Client: At the centre of this site is a target phenylalanine, on a strand that my binder folds around. The target is a putative phosphatase/phosphohexomutase from Enterobacteriaceae, and the binder is a 72-residue minibinder.

Target sequence: MRCKGFLFDLDGTLVDSLPAVERAWSNWARRHGLAPEEVLAFIHGKQAITSLRHFMAGKSEADIAAEFTRLEHIEATETEGITALPGAIALLSHLNKAGIPWAIVTSGSMPVARARHKIAGLPAPEVFVTAERVKRGKPEPDAYLLGAQLLGACAAGVCGGGRCSRWRAFWPGGGLSCHCG

Starting binder: MLKEGRIKHFFEHDGKLYILFEAPGGKYAVIIIDGNNVTLKEISEEEFEELREIALKYQFKPSENMKFVLID

Co-folded model of the target and the binder:
């Protein structure tokens, strides 16, 4: 049983996607008569659908969904300039060699996240949690809890999936341990 | 509670992987991976700089803002 592993964010952690993200959203802002600077200041750390609902308040869900699909396609296909961050490939390769489990947990949708992972040349994760896999995205813990559950970090025997509402802090004072409450 | 930190350096030395990071509250720490054994230690600034000097010999340059969540 393995109770230790890593959950990594994708964008800004394993890949440098900032130029592509900012290009896509700046173009979106201009097309909708919005100041790119205002849009860019809002979107960081949020799911694309959350940002679209914010800026498209008063539009129908159908209109918002159409814009989400359009933006998703742009971000999944216009990947120029996206690279692995320095050290990301080496770290993930070492974890694989050591048999230490790891997952990617992202606010990005599957098409976008898969494209960025591929273009960056990252090793394949055992678990890939994308926006579609949870009802609530970051900063809610839902995606991290799902990633941990799927890695089996606390699933063996006494830790049913979803029973772990939070990870225990083990800082400072010793080694790593798996706790499920 | 989830644990997180910013990776400042990472390197392999004597078959072990060392991950140097800054934890919340301006503390320094190291994660040492030896096979399947993962150890987390809070370290002094002096210890951090000693390990950093070793890291620079390997010419490894991770992102200063690399973020992770450690499963306990």
């Amino acid at each position: 049983m393995r109770c230790k592993g890593f959950l990594f964010d994708l964008d800004g952690t394993l890949v440098d996607s900032l130029p592509a993200v900012e290009r896509a959203w700046s173009n979106w802002a201009r097309r909708h008569g919005l100041a790119p600077e205002e849009v860019l200041a809002f979107i960081h750390g949020k799911q694309a659908i959350t940002s679209l609902r914010h800026f498209m308040a008063g539009k129908s869900e159908a209109d918002i969904a159409a814009e989400f699909t359009r933006l998703e396609h742009i971000e999944a296909t216009e990947t120029e300039g996206i690279t692995a961050l320095p050290g990301a490939i080496a770290l993930l390769s070492h974890l694989n060699k050591a048999g230490i489990p790891w997952a990617i947990v992202t606010s990005g949708s599957m098409p976008v996240a898969r494209a960025r992972h591929k273009i960056a040349g990252l090793p394949a994760p055992e678990v890939f949690v994308t926006a579609e896999r949870v009802k609530r995205g970051k900063p809610e813990p839902d995606a991290y809890l799902l990633g941990a559950q799927l890695l089996g970090a606390c699933a063996a025997g006494v830790c049913g999936g979803g029973r772990c509402s939070r990870w225990r802090a083990f800082w400072p004072g010793g080694g790593l341990s798996c706790h499920c409450g | 509670m989830l644990k997180e930190g910013r990776i400042k350096h990472f390197f392999e030395h004597d078959g072990k992987l060392y991950i140097l990071f800054e934890a919340p509250g301006g503390k320094y720490a190291v994660i040492i991976i030896d096979g399947n054994n993962v150890t987390l230690k809070e370290i002094s600034e002096e210890e951090f700089e000693e390990l950093r000097e070793i890291a620079l010999k390997y010419q490894f340059k991770p992102s200063e803002n690399m973020k992770f969540v450690l499963i306990d």

Consultant: That is target Phe6. The binder's fifth strand pairs with the strand carrying it, while other binder side chains reach the neighbouring helices. Every structure and binding outcome here is a computed prediction, not a measurement.

Client: The first candidate has isoleucine in place of Pro62, a binder loop residue that grazes target Pro86 and Gly87. Is predicted binding increased, decreased or unchanged?

Consultant: Increased, so this becomes the running best. Ile62 grazes the same residues, so contacts don't explain the gain.

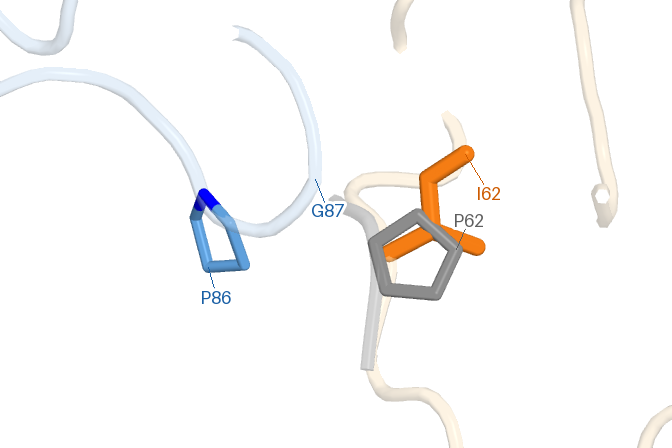
Isoleucine in place of Pro62 near target Pro86 and Gly87, with the old side chain gray, the new one orange and target residues blue. Each close-up shows one of several predicted models, with close polar atoms joined by dashes; the description keeps to bonds found in a majority of the models.

Client: Lys67, on the fifth strand, makes a backbone hydrogen bond to target Thr13. Is aspartate in its place likely to reinforce the interaction?

Consultant: No, it is likely left as is, and Lys67 stays. The bond survives although the new charge sits near target Asp9, suggesting that backbone matters more than charge here.

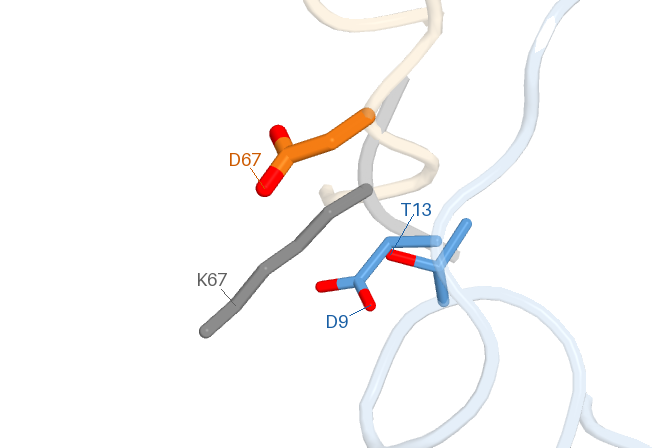
Aspartate in place of Lys67, with target Asp9 and Thr13.

Client: Take leucine in place of Ile33, with tryptophan in place of Val69. Third-strand Ile33 rests on target Ile100; fifth-strand Val69 pairs backbones with target Leu7 and touches it and Tyr144. Does that raise, lower or preserve binding?

Consultant: It lowers predicted binding. The binder shifts, Leu33 only brushes target Leu95, and Trp69 finds no lasting contact. Its bulk may disrupt strand pairing, though either mutation could be responsible.

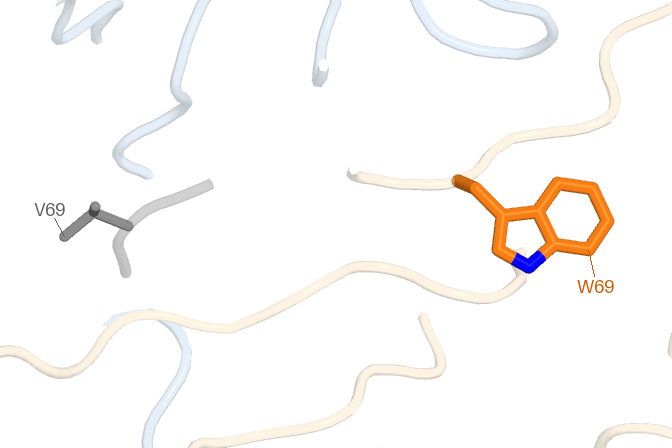
Tryptophan in place of Val69, with the old binder laid onto the new pose and no target residue close enough to draw.

Client: First-strand Phe10 lies against target Gly87, Ala90, Leu91 and His94. How would you classify glutamate in its place?

Consultant: Predicted binding is sharply decreased, and no reliable pose emerges. A charged side chain probably suits this largely nonpolar patch poorly.

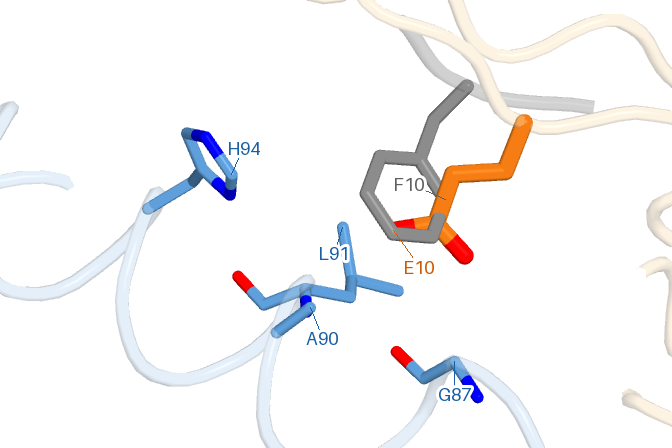
Glutamate in place of Phe10, with target Gly87, Ala90, Leu91 and His94.

Client: Would phenylalanine in place of Ile19, plus histidine in place of Asn65, reinforce the interaction? Second-strand Ile19 touches target Phe6 and Leu91; Asn65, in a loop, has a backbone hydrogen bond to target Thr13.

Consultant: No, it is likely undermined. The binder cannot be placed with confidence. A ring at position 19 might crowd the interface, but the two effects cannot be separated.

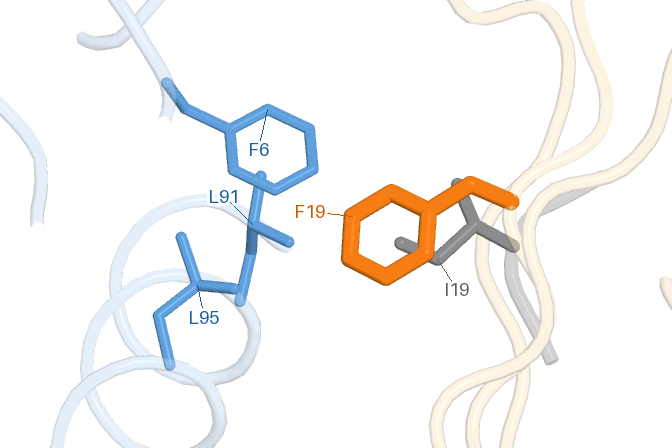
Phenylalanine in place of Ile19, with target Phe6, Leu91 and Leu95.

Client: First-strand Glu12 leans on target His94, and fourth-strand Asn37 hydrogen-bonds to target Arg2. What happens with aspartate in place of Glu12 and phenylalanine in place of Asn37?

Consultant: Predicted binding is preserved, so the running best stands. Asp12 hydrogen-bonds to His94, Phe37 meets target Met1, and binder Asp72 gains a salt bridge to target Lys4. Losses, including binder Lys67's bond to target Thr13, may offset these gains.

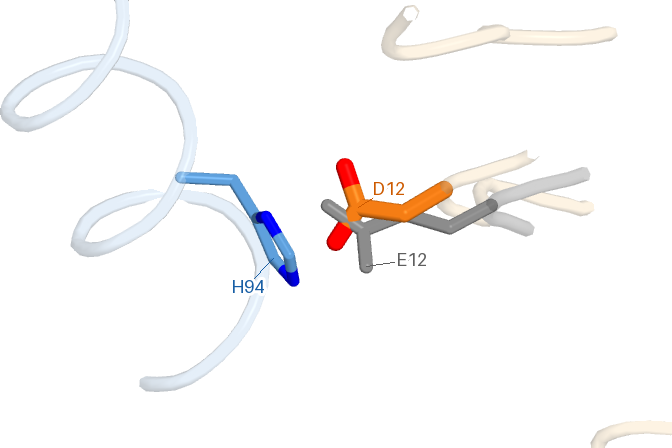
Aspartate in place of Glu12, with target His94.

Client: Classify glutamate in place of Ile7, with phenylalanine in place of Leu70. First-strand Ile7 skims target Phe8 and Leu91; fifth-strand Leu70 sits against target Cys3 and Phe6.

Consultant: Binding is predicted to decrease. The pose moves, and Glu7 has no steady partner. Phe70 keeps Phe6 and pairs backbones with target Arg168, but binder Phe10, Ile19 and Ile33 lose contacts. Either the added charge or the added bulk could be the cause.

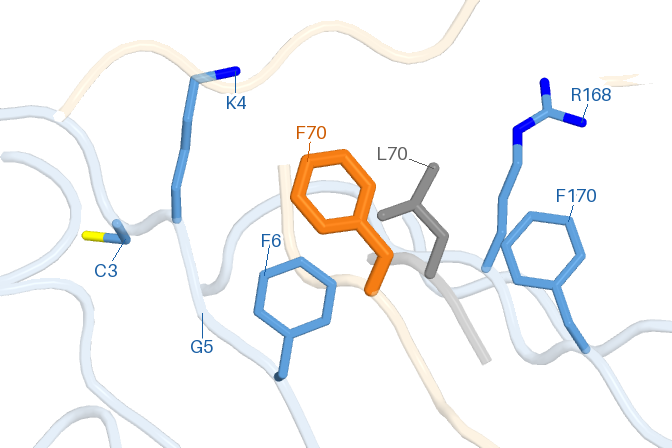
Phenylalanine in place of Leu70, with target residues including Cys3, Phe6 and Arg168.

Client: Second-strand Leu17 touches target His94. Fifth-strand Ile71 pairs backbones with target Lys4 and Gly5 and nestles against Leu7, Ala148 and Leu151. Are threonine in place of Leu17 and leucine in place of Ile71 likely to reinforce binding?

Consultant: No, they likely undermine it. Thr17 adds a hydrogen bond to His94, and Leu71 keeps the packing but loses the backbone bond to Lys4. Both mutations could contribute, and weaker strand pairing is one plausible reason.

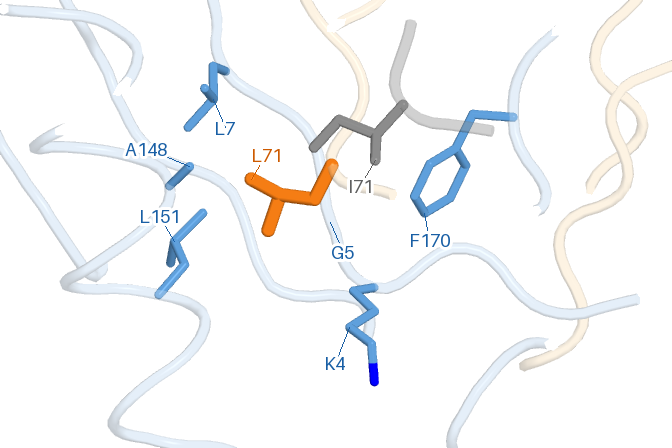
Leucine in place of Ile71, with target residues including Lys4, Gly5, Leu7, Ala148 and Leu151.

Client: Does leucine in place of Ile62, which lightly touches target Pro86 and Gly87, raise, lower or preserve binding?

Consultant: The prediction is that it lowers it. The binder moves, Leu62 has no stable contact, and binder Ser63 loses its backbone bond to Pro86. Isoleucine's particular shape may position this loop better than leucine or proline does.

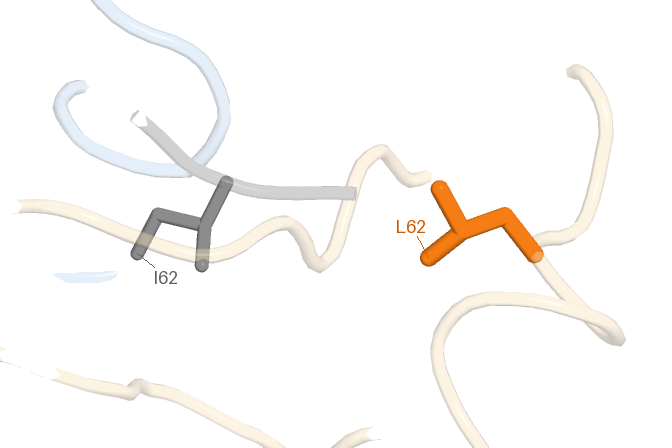
Leucine in place of Ile62, with the old binder laid onto the new pose and no target residue near enough to show.

Client: How do you classify isoleucine in place of Leu70, the residue against target Cys3 and Phe6?

Consultant: Predicted binding is essentially unchanged, and Leu70 stays. Ile70 only brushes target Gly5 and Phe6, so close packing here seems dispensable.

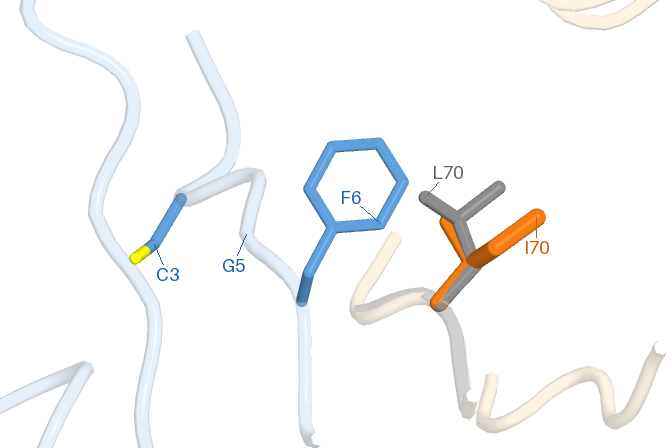
Isoleucine in place of Leu70, with target Cys3, Gly5 and Phe6.

Client: Ile7 just reaches target Phe8 and Leu91. Would phenylalanine in its place reinforce the interaction?

Consultant: No, it is likely undermined. Phe7 packs against both, while binder Glu12 loses target His94. The contacts give no clear reason, but added packing alone does not ensure a better prediction.

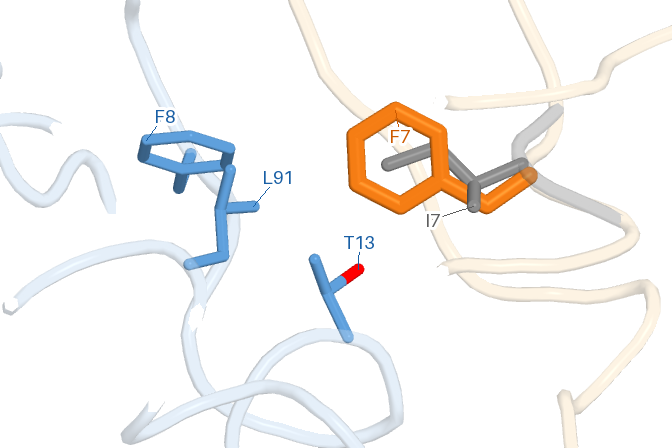
Phenylalanine in place of Ile7, with the old binder laid onto the new pose and target Phe8, Thr13 and Leu91.

Client: What about tryptophan in place of Phe10, with valine in place of Ile19? Phe10 covers the target patch from Gly87 to His94, and Ile19 touches target Phe6 and Leu91.

Consultant: That lowers predicted binding. In a shifted pose, Trp10 keeps only Gly87 and Ala90, Val19 scarcely reaches Leu91, and binder Ser63 loses its bond to target Pro86. One side chain may be too large, or the other too small.

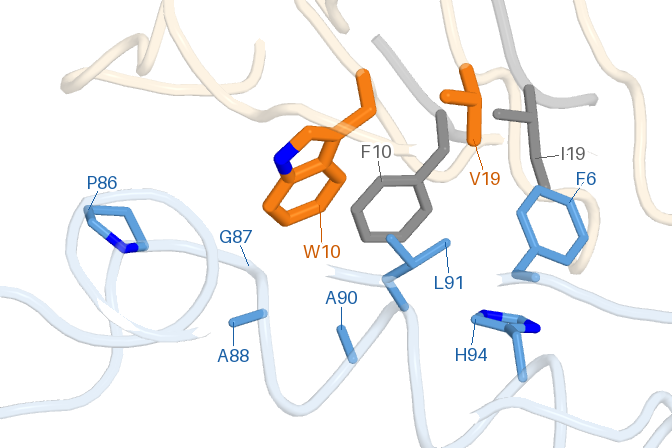
Tryptophan in place of Phe10 and valine in place of Ile19, with target residues including Phe6, Gly87, Ala90 and Leu91.

Client: Fourth-strand Val38 touches target Cys3 and Ile100, and Asp72, ending the fifth strand, touches target Met1. Classify alanine in place of Val38 with leucine in place of Asp72.

Consultant: Predicted binding is greatly increased, and both mutations join the running best. Ala38 keeps Ile100 and forms a backbone bond with Cys3, while Leu72 packs against Met1 and Cys3. Binder Lys67 also gains a backbone bond to target Asp9, and binder Ile62 settles onto target Gly87. Alanine may let the strands approach while leucine offers a nonpolar partner, but neither can take sole credit.

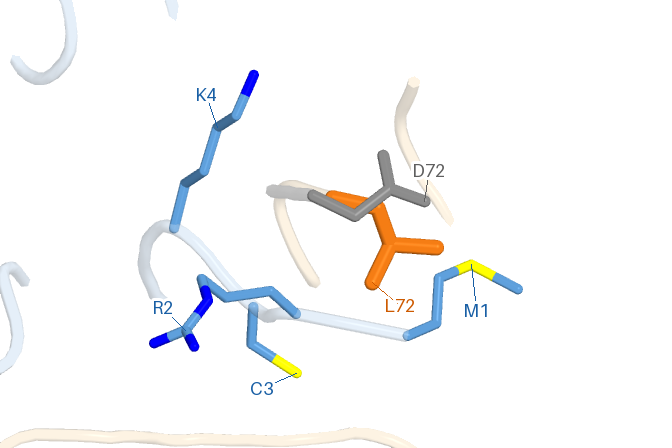
Leucine in place of Asp72, with target Met1, Arg2, Cys3 and Lys4.

Client: Fourth-strand Leu40 pairs backbones with target Met1. Is alanine in its place likely to reinforce binding?

Consultant: No, it is likely left as is, so Leu40 remains. Ala40 keeps the bond, which presumably needs no large side chain.

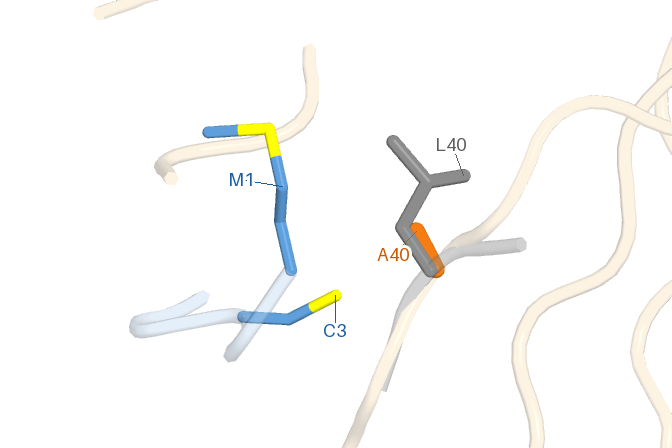
Alanine in place of Leu40, with target Met1 and Cys3.

Client: Third-strand Ile31 presses on target Cys3 and Phe6. Does tryptophan in its place raise, lower or preserve binding?

Consultant: It lowers predicted binding steeply. Trp31 keeps both and adds target Gly5, but the pose changes and binder Lys67 loses its bonds to target Asp9 and Thr13. The large ring probably fits this space badly.

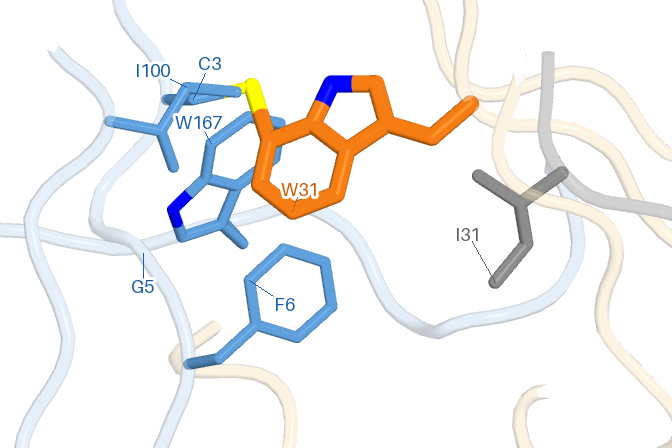
Tryptophan in place of Ile31, with target residues including Cys3, Gly5 and Phe6.

Client: Phe10 now rests on target Gly87, Ala90 and Leu91. How would you classify serine in its place?

Consultant: Predicted binding is greatly decreased. Ser10 makes no lasting contact, and binder Ile31 and Ala38 lose packing too. Like the glutamate result, this suggests the patch needs nonpolar cover.

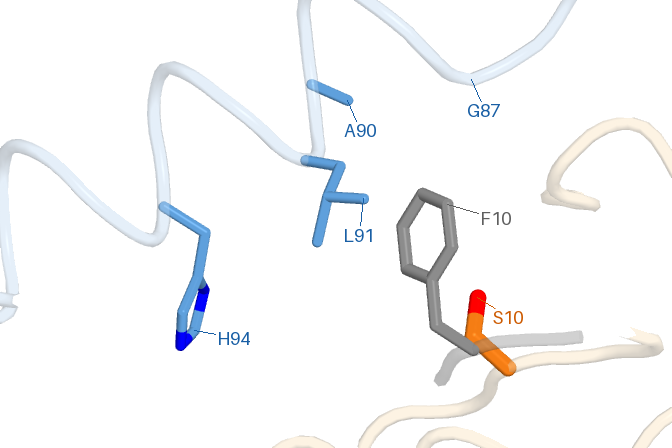
Serine in place of Phe10, with target Gly87, Ala90, Leu91 and His94.

Client: Would methionine in place of Ile31, against target Cys3 and Phe6, reinforce the interaction?

Consultant: No, it is likely undermined severely. Met31 keeps both partners, yet binder Ile19, Ile62 and Leu70 lose contacts. Taken with the tryptophan result, this suggests that isoleucine's compact, branched shape supports the surrounding interface.

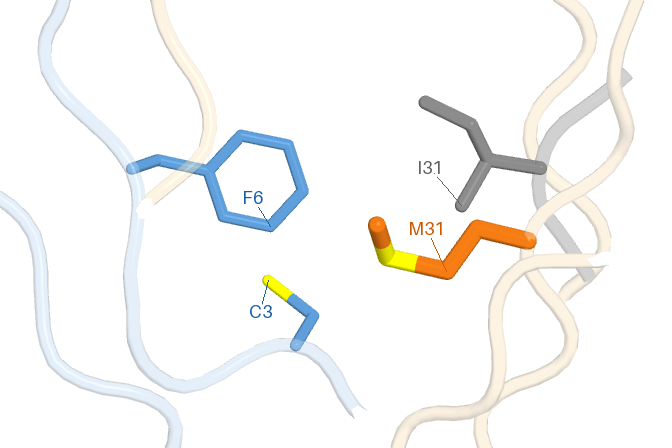
Methionine in place of Ile31, with target Cys3 and Phe6.

Client: Which design comes out best overall?

Consultant: The one with isoleucine in place of Pro62, alanine in place of Val38 and leucine in place of Asp72. Its predicted binding is far better than the starting design's, and its modelled interface is confident.

Final binder: MLKEGRIKHFFEHDGKLYILFEAPGGKYAVIIIDGNNATLKEISEEEFEELREIALKYQFKISENMKFVLIL

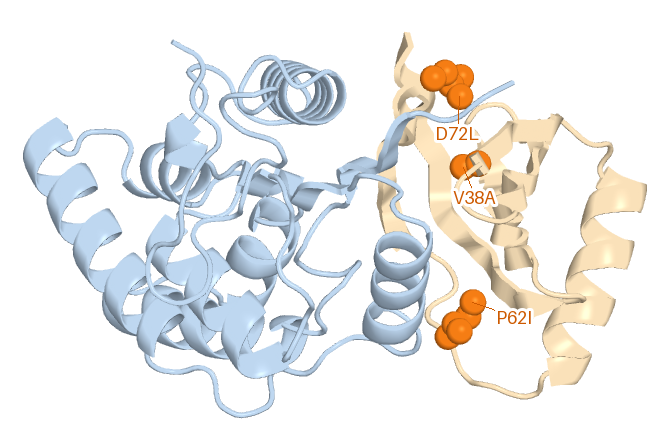
The whole final complex, with the target pale blue, the binder pale orange and side chains that differ from the start as orange spheres.

Client: So what does this target want from a binder?

Consultant: The predictions favor backbone pairing, from binder Lys67, Val69 and Ile71 to target Asp9, Leu7, Gly5 and Lys4, and from binder Ala38 and Leu40 to target Cys3 and Met1. Around it, they favor well-fitted nonpolar side chains: Ile31 against target Cys3 and Phe6, Phe10 over target Gly87, Ala90 and Leu91, and Ile62 beside Gly87. Small Ala38 and nonpolar Leu72 are favored as a pair, while binder positions 40, 67 and 70 tolerate some change.

They argue against polar or charged residues at binder position 10, bulky or flexible ones at 31, phenylalanine at 7 and leucine at 62. Large rings at 19 and 69 are also suspect, though they appear only alongside other mutations.